# Editing a minibinder against a Pseudofrankia cupin

The target was a cupin from an unclassified Pseudofrankia.

Target sequence (possibly one domain of the protein): MNVRRVLIGTSPGGESVVISDEVAPRSHDFVHTPGSGYAIVWDSPAELQLPFDGVDRSLEVDTFFPLPGETRFLAMTIPPDALSSSADFDAAAAAAEAAQYTPGAAAIFEADNPGMHATPTIDYSIVFDGEVWLALPSGEEVHLTRGDVVVLQGARHAWRNKSDRPATMYGVMIGAHK

Starting minibinder: GRRRRTREEREEEIEELEELLFAIPFFAARIIFQAEENGGDDEHVERNLKQLEDAADDAREELEEVKAEQ

In silico complex, binder last:
Amino acid sequence: MNVRRVLIGTSPGGESVVISDEVAPRSHDFVHTPGSGYAIVWDSPAELQLPFDGVDRSLEVDTFFPLPGETRFLAMTIPPDALSSSADFDAAAAAAEAAQYTPGAAAIFEADNPGMHATPTIDYSIVFDGEVWLALPSGEEVHLTRGDVVVLQGARHAWRNKSDRPATMYGVMIGAHK
Amino acid sequence: GRRRRTREEREEEIEELEELLFAIPFFAARIIFQAEENGGDDEHVERNLKQLEDAADDAREELEEVKAEQ
């Protein structure tokens, strides 16, 4: 996905400046899971310091999800659930690509409950385009469309897409201590 | 001939193989769940599950080889 990221900072002289205006450099569109993709738009460390030190931490983080105290600004596309039933879907290639581009993510997903996971984070999310269904372990689902917001506080959940086209979500994940 | 891996290279390869072994069950469960929802026995589903099983077997064998270099 092409997320235009405008980064603003303060010059040594104290003026507001555009540091960069580019497609978010830490992003990936999955070849073997079409309609899936992400951008790690930004990462801020647990201890914040101003003025901005010039380091793009989205390029330095080794894990997909934030560590305790970090904030991670994410954009994600979620493909239709039926993708895995398509004749063209290559699950082994999809697994290999996921292992490469989302380090640390696979281990949090439940093996027998597709997409169900919990992170030690507080998440602020908005549906930017399309539709998603927030599935809970009870079997309850919450249908969400453009402009709807979700706050998650370490709860087990899964994102489902029962529509026939990709959905886009933006959010900030805040690493918490357990 | 293949050169001997450094300690860092071994650790990276182990991590990659372990990430793959975590990802495989996720995709297998997704395929099975969707096949049950659609009520179908599908040649495509069987092929994908077999390919995932083979990928897992290959990853486990490679992981044993890399760990044995220690």

All structures and binding outcomes described here were computed predictions, not measurements.

## Helix 1 and the target's alanine-rich face

The first candidate combined F22W in binder helix 1 with R47Y in helix 2. F22 had rested on target A106 and A107, while R47 only grazed target A87. The pair ranked far worse than the start and was dropped. No reliable binding pose emerged, so contacts could not show which edit was responsible.

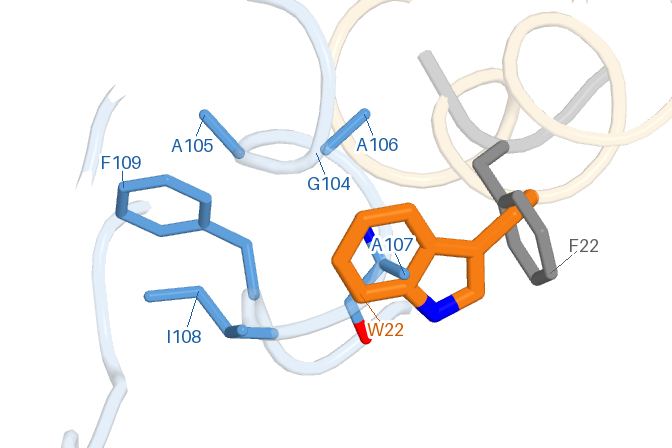
F22W overlaid on the earlier pose near target G104 to F109, with the old side chain gray, the new one orange and target residues blue. Throughout, dashed lines are the polar contacts of just the one model drawn; the description keeps to bonds found in a majority of the models.

Next came E19G, A23I and F27R. E19 had touched target A99 and P103 and hydrogen-bonded to the G104 backbone. A23 had sat against target A95, and F27 against F89, A94, A95 and A98. The calculation strongly disfavored this set and could not place the binder with confidence. Burying arginine in a nonpolar patch was a plausible cause, though isoleucine could also have crowded the interface, or glycine loosened the helix.

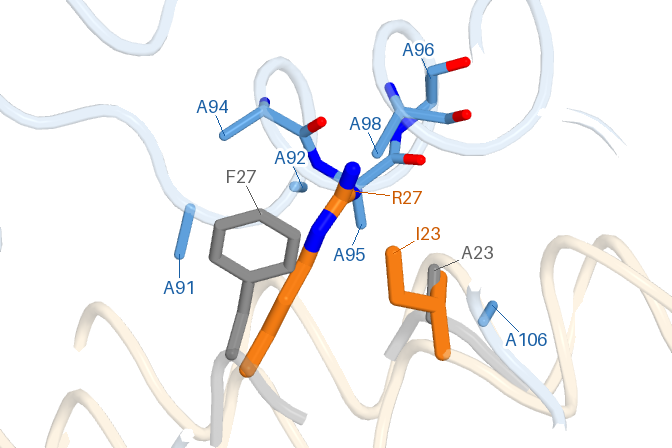
F27R and A23I overlaid on the earlier pose, near target A94, A95 and A98.

F22N and F33L replaced two binder rings, the first lying on target A106 and A107, the second on P114. Together they were predicted to be harmless, and the start remained the running best. Both replacements kept those partners, although binder R30 lost target S84. Neither contact seemed to require an aromatic ring.

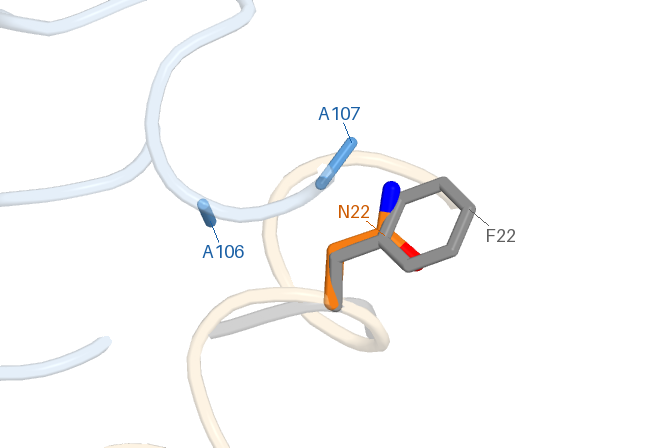
F22N beside target A106 and A107.

E19I was paired with Q34Y, altering the binder residue that met target A99, P103 and G104 and the one that leaned on target D81. This candidate was expected to be a much weaker binder, and its pose was uncertain. Isoleucine's side chain cannot hydrogen-bond and tyrosine may have been too bulky, but the effects could not be separated.

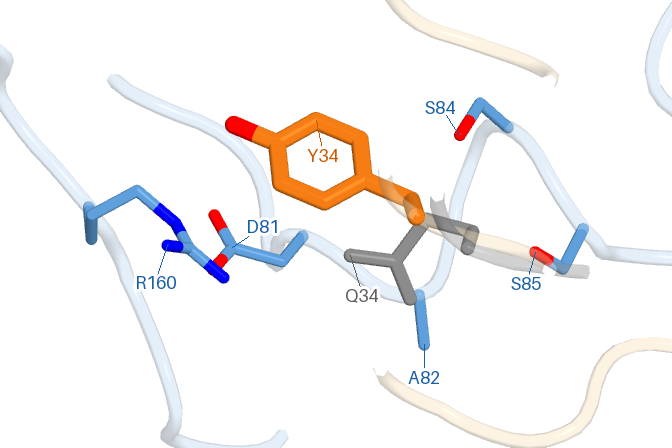
Q34Y with target D81, A82, S84, S85 and R160.

## Helix 2 and the target's loops

L52W enlarged a helix 2 leucine that lay against target A91 and A92. On its own, it was predicted to destabilize the complex severely. There was no dependable pose to inspect, but the indole may have been too large to fit so close to the target helix.

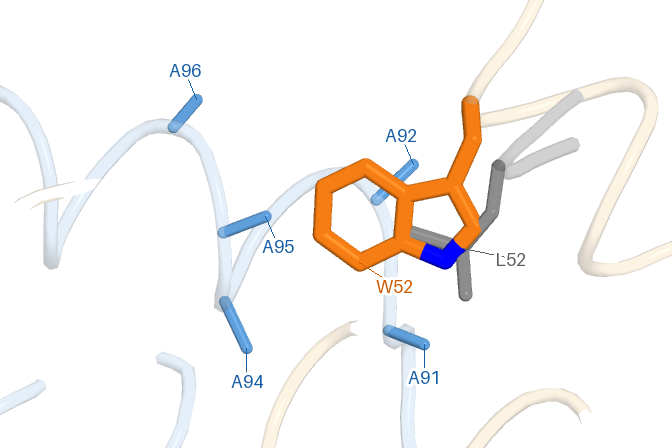
L52W overlaid on the earlier pose, near target A91, A92 and A95.

A29Q and Q34A were tried together on helix 1. A29 had scarcely reached target A111 and P114, and Q34 had contacted D81. The candidate ranked better and became the running best. Q29 hydrogen-bonded to the backbone of target E110 and A111 and lay against A111, D112 and P114. A34 met target S84, and binder N38 picked up target A82. Longer polar reach at 29, a closer fit at 34, or both could have explained the gain.

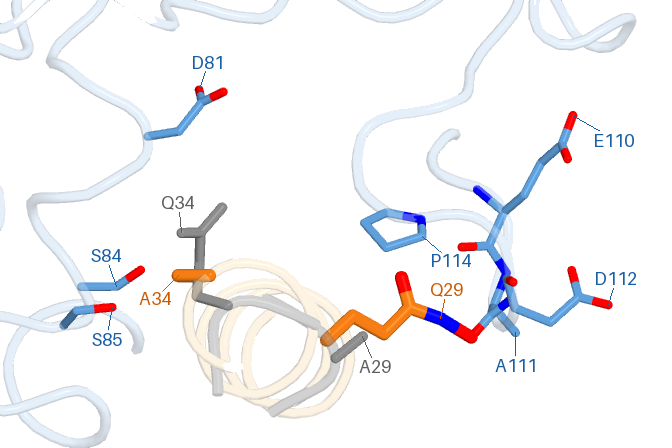
A29Q and Q34A with target D81, S84, E110, A111, D112 and P114.

On that background came E19P, I31E and N48D. E19 still bonded to target G104 beside A99 and P103, I31 touched target S84, F89 and A91, and N48 hydrogen-bonded to the backbone of F89 and A91. The combination was predicted to be very harmful, leaving no trustworthy pose. Each edit had a possible cost: proline disrupts helices, glutamate brought charge to a largely nonpolar patch, and aspartate lacks asparagine's side-chain hydrogen-bond donor.

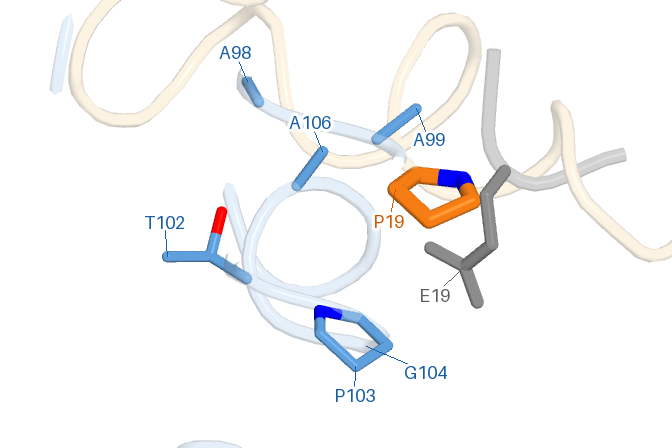
E19P overlaid on the earlier pose, near target A99, P103 and G104.

Another candidate carried F26M, N48K and L52V. F26 had rested on target F109, N48 had bonded to the F89 and A91 backbone, and L52 had covered A91 and A92. It ranked far below the running best, with no convincing placement on the target. Losing the short amide at 48 may have mattered, but the two other edits prevented a firm conclusion.

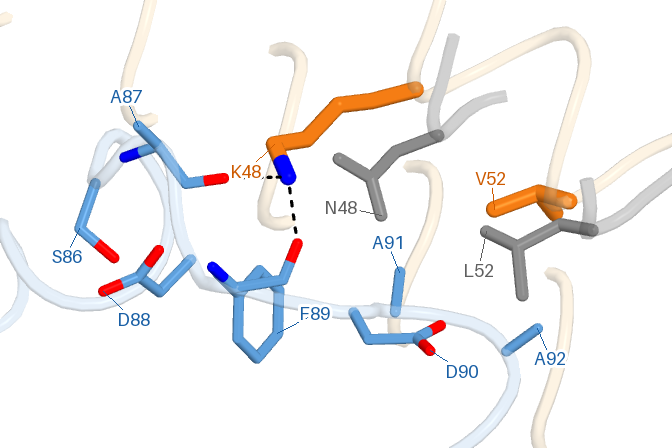
N48K and L52V with target S86 to A92.

R30E and F33Y changed a binder arginine that touched target S84 and a phenylalanine that touched target P114 and R160. The calculation favored the pair, and both were carried forward. E30 formed a salt bridge with target R160 and a hydrogen bond to the G115 backbone, while Y33 kept the old partners and added D81. Binder A34 and H44 also gained target S85 and S86, respectively. A negative charge probably suited the neighborhood of R160 better than a positive one, although neither edit was tested alone.

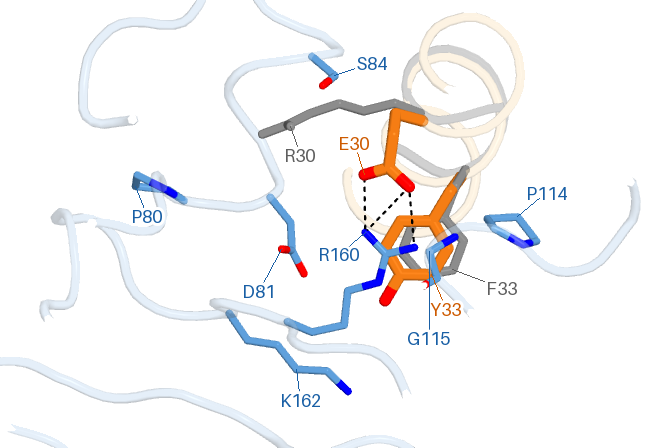
R30E and F33Y with target D81, S84, P114, G115 and R160.

## Along the target from F89 to Q100

E16F replaced a helix 1 glutamate that only brushed target A99. It was predicted to stabilize the complex and joined the running best. The new ring lay across target A96, A99 and Q100, probably covering a mostly nonpolar surface that glutamate had left unused.

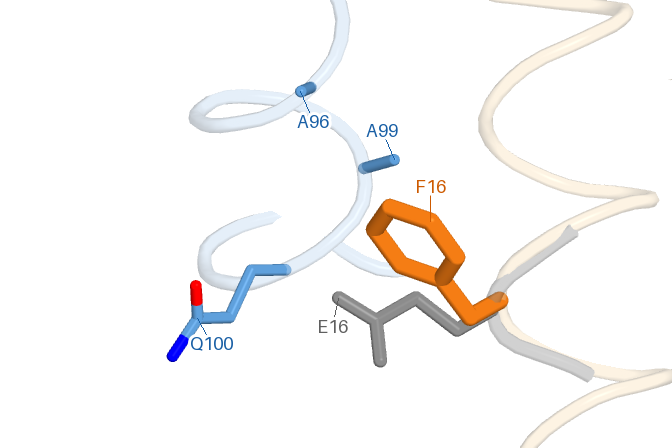
E16F against target A96, A99 and Q100.

I31V trimmed a binder side chain that contacted target F89 and A91. The ranking was essentially unchanged, so isoleucine stayed. Valine retained F89 but no longer reached A91, and binder Q29 lost its packing against target A111. Those contacts apparently contributed little.

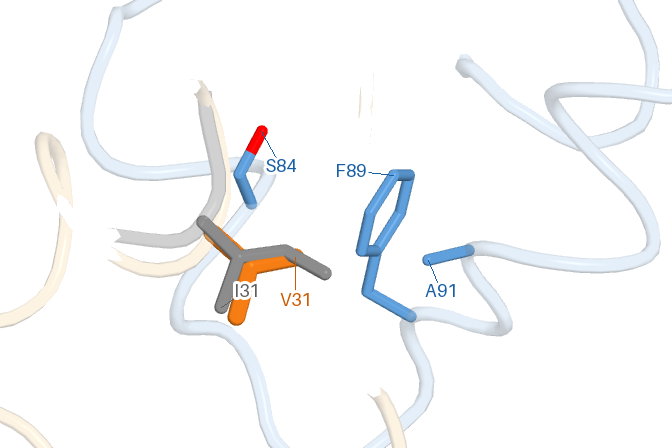
I31V with target S84, F89 and A91.

A55L lengthened a helix 2 residue that had no consistent target partner. The calculation was indifferent, and the edit was not kept. Leucine reached target A92, and binder L20 gained target A99, but these additions may have been too peripheral to matter.

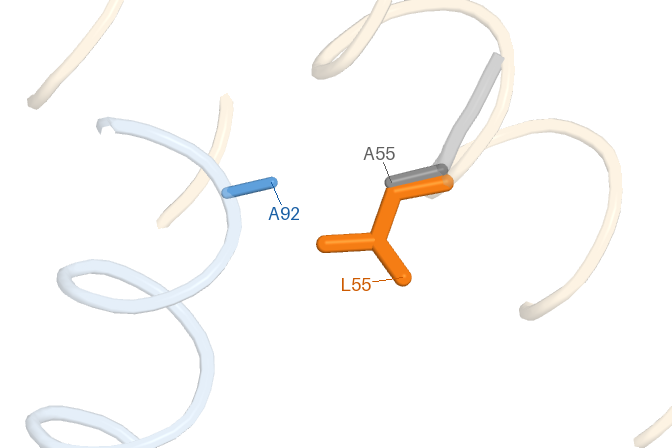
A55L beside target A92.

## Target D81 to A91 and the loop around P114

E19N, N38Y and H44N came together. E19 had contacted target A99, P103 and the G104 backbone, N38 had touched A82, and H44 now lay against A87. Expected to be a stronger binder, this candidate became the running best.

N19 preserved the glutamate's contacts. Y38 lay on target D81 and A82 and hydrogen-bonded to D81, while N44 bonded to the backbone of target S86, A87 and F89. Binder D41 gained a backbone-to-backbone bond with target S85 and contact with A87. Meanwhile, I31 traded target A91 for S84, L20 lost target A96, and L52 lost A92. The added hydrogen bonding plausibly outweighed the lost packing, though no single edit could be credited.

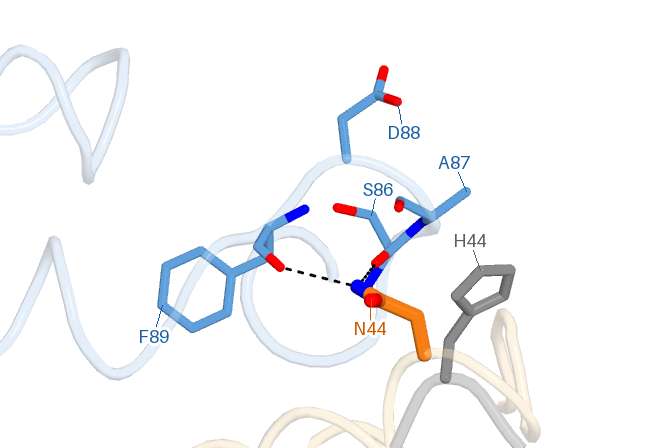
H44N with target S86, A87, D88 and F89.

Q29W replaced a binder glutamine whose only steady partner by then was target P114. It ranked about level with the running best and was set aside. Tryptophan hydrogen-bonded to the target A111 backbone and touched A111, D112 and P114. The contacts did not explain why this brought no gain.

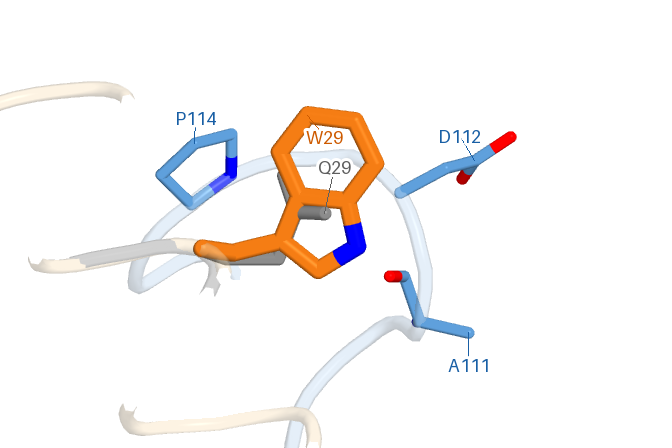
Q29W with target A111, D112 and P114.

F26W enlarged the binder ring resting on target F109. This edit was predicted to be harmless but no help, so F26 remained. Tryptophan kept F109, and binder L20 gained target A99. The larger ring seemingly found nothing more to grip.

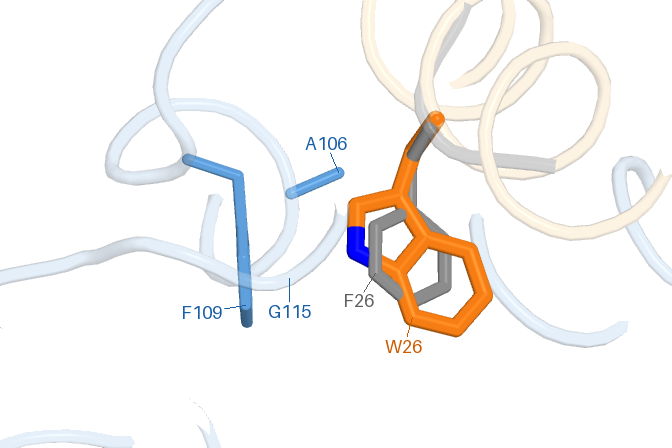
F26W with target A106, F109 and G115.

L20I was combined with N48F. L20 had touched target A95, while N48 had lain against A91 and bonded to the F89 and A91 backbone. The pair was disfavored by the calculation and discarded. I20 contacted target A99 instead, and F48 lay on A87 and F89 without the amide's hydrogen bonds. Binder E30, R47 and Q51 gained hydrogen bonds to the target, but F16 lost target A96, and I31 and A34 lost S84. The ring probably substituted poorly for the amide, although L20I may have shared the blame.

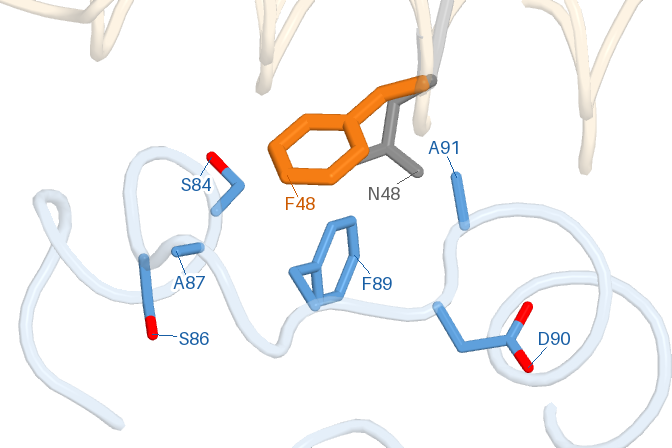
N48F with target S84, A87, F89 and A91.

## The whole interface

The best design overall carried E16F, E19N, A29Q, R30E, F33Y, Q34A, N38Y and H44N, and it ranked far better than the start.

Final sequence: GRRRRTREEREEEIEFLENLLFAIPFFAQEIIYAAEEYGGDDENVERNLKQLEDAADDAREELEEVKAEQ

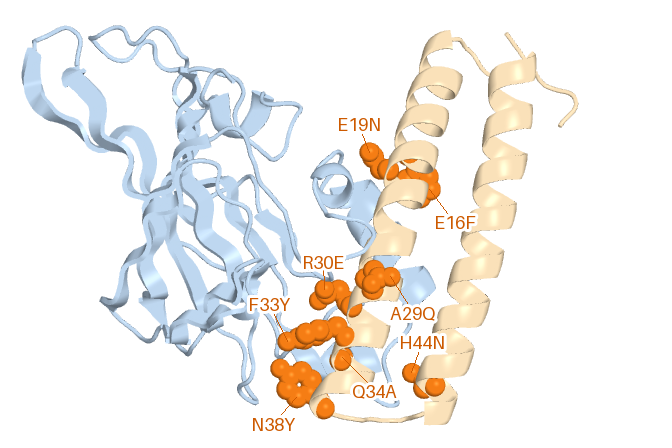
The final complex, with the target pale blue, the binder pale orange and side chains that differ from the start as orange spheres.

The predictions favored a nonpolar binder face against target F89 and the alanine-rich helix after it, built from F16, L20, A23, F27, I31 and L52. Phenylalanine at 16 was the only improvement shown in isolation. Either aromatic tried at 26 suited target F109, and positions 22, 31 and 33 tolerated smaller side chains.

Around that face, the favored designs offered polar partners: short amides at 19, 44 and 48 for the target backbone, glutamate at 30 for target R160, and tyrosines at 33 and 38 near target D81. They also paired glutamine at 29 with a small residue at 34. These preferences came from grouped edits, so each was less certain individually.

The clearest thing to avoid was tryptophan at 52. The predictions also disfavored every combination that replaced N48, put charge at 27 or 31, or placed glycine, isoleucine or proline at 19, as well as F22W with R47Y. Extra bulk alone at 26, 29 or 55 brought no predicted benefit.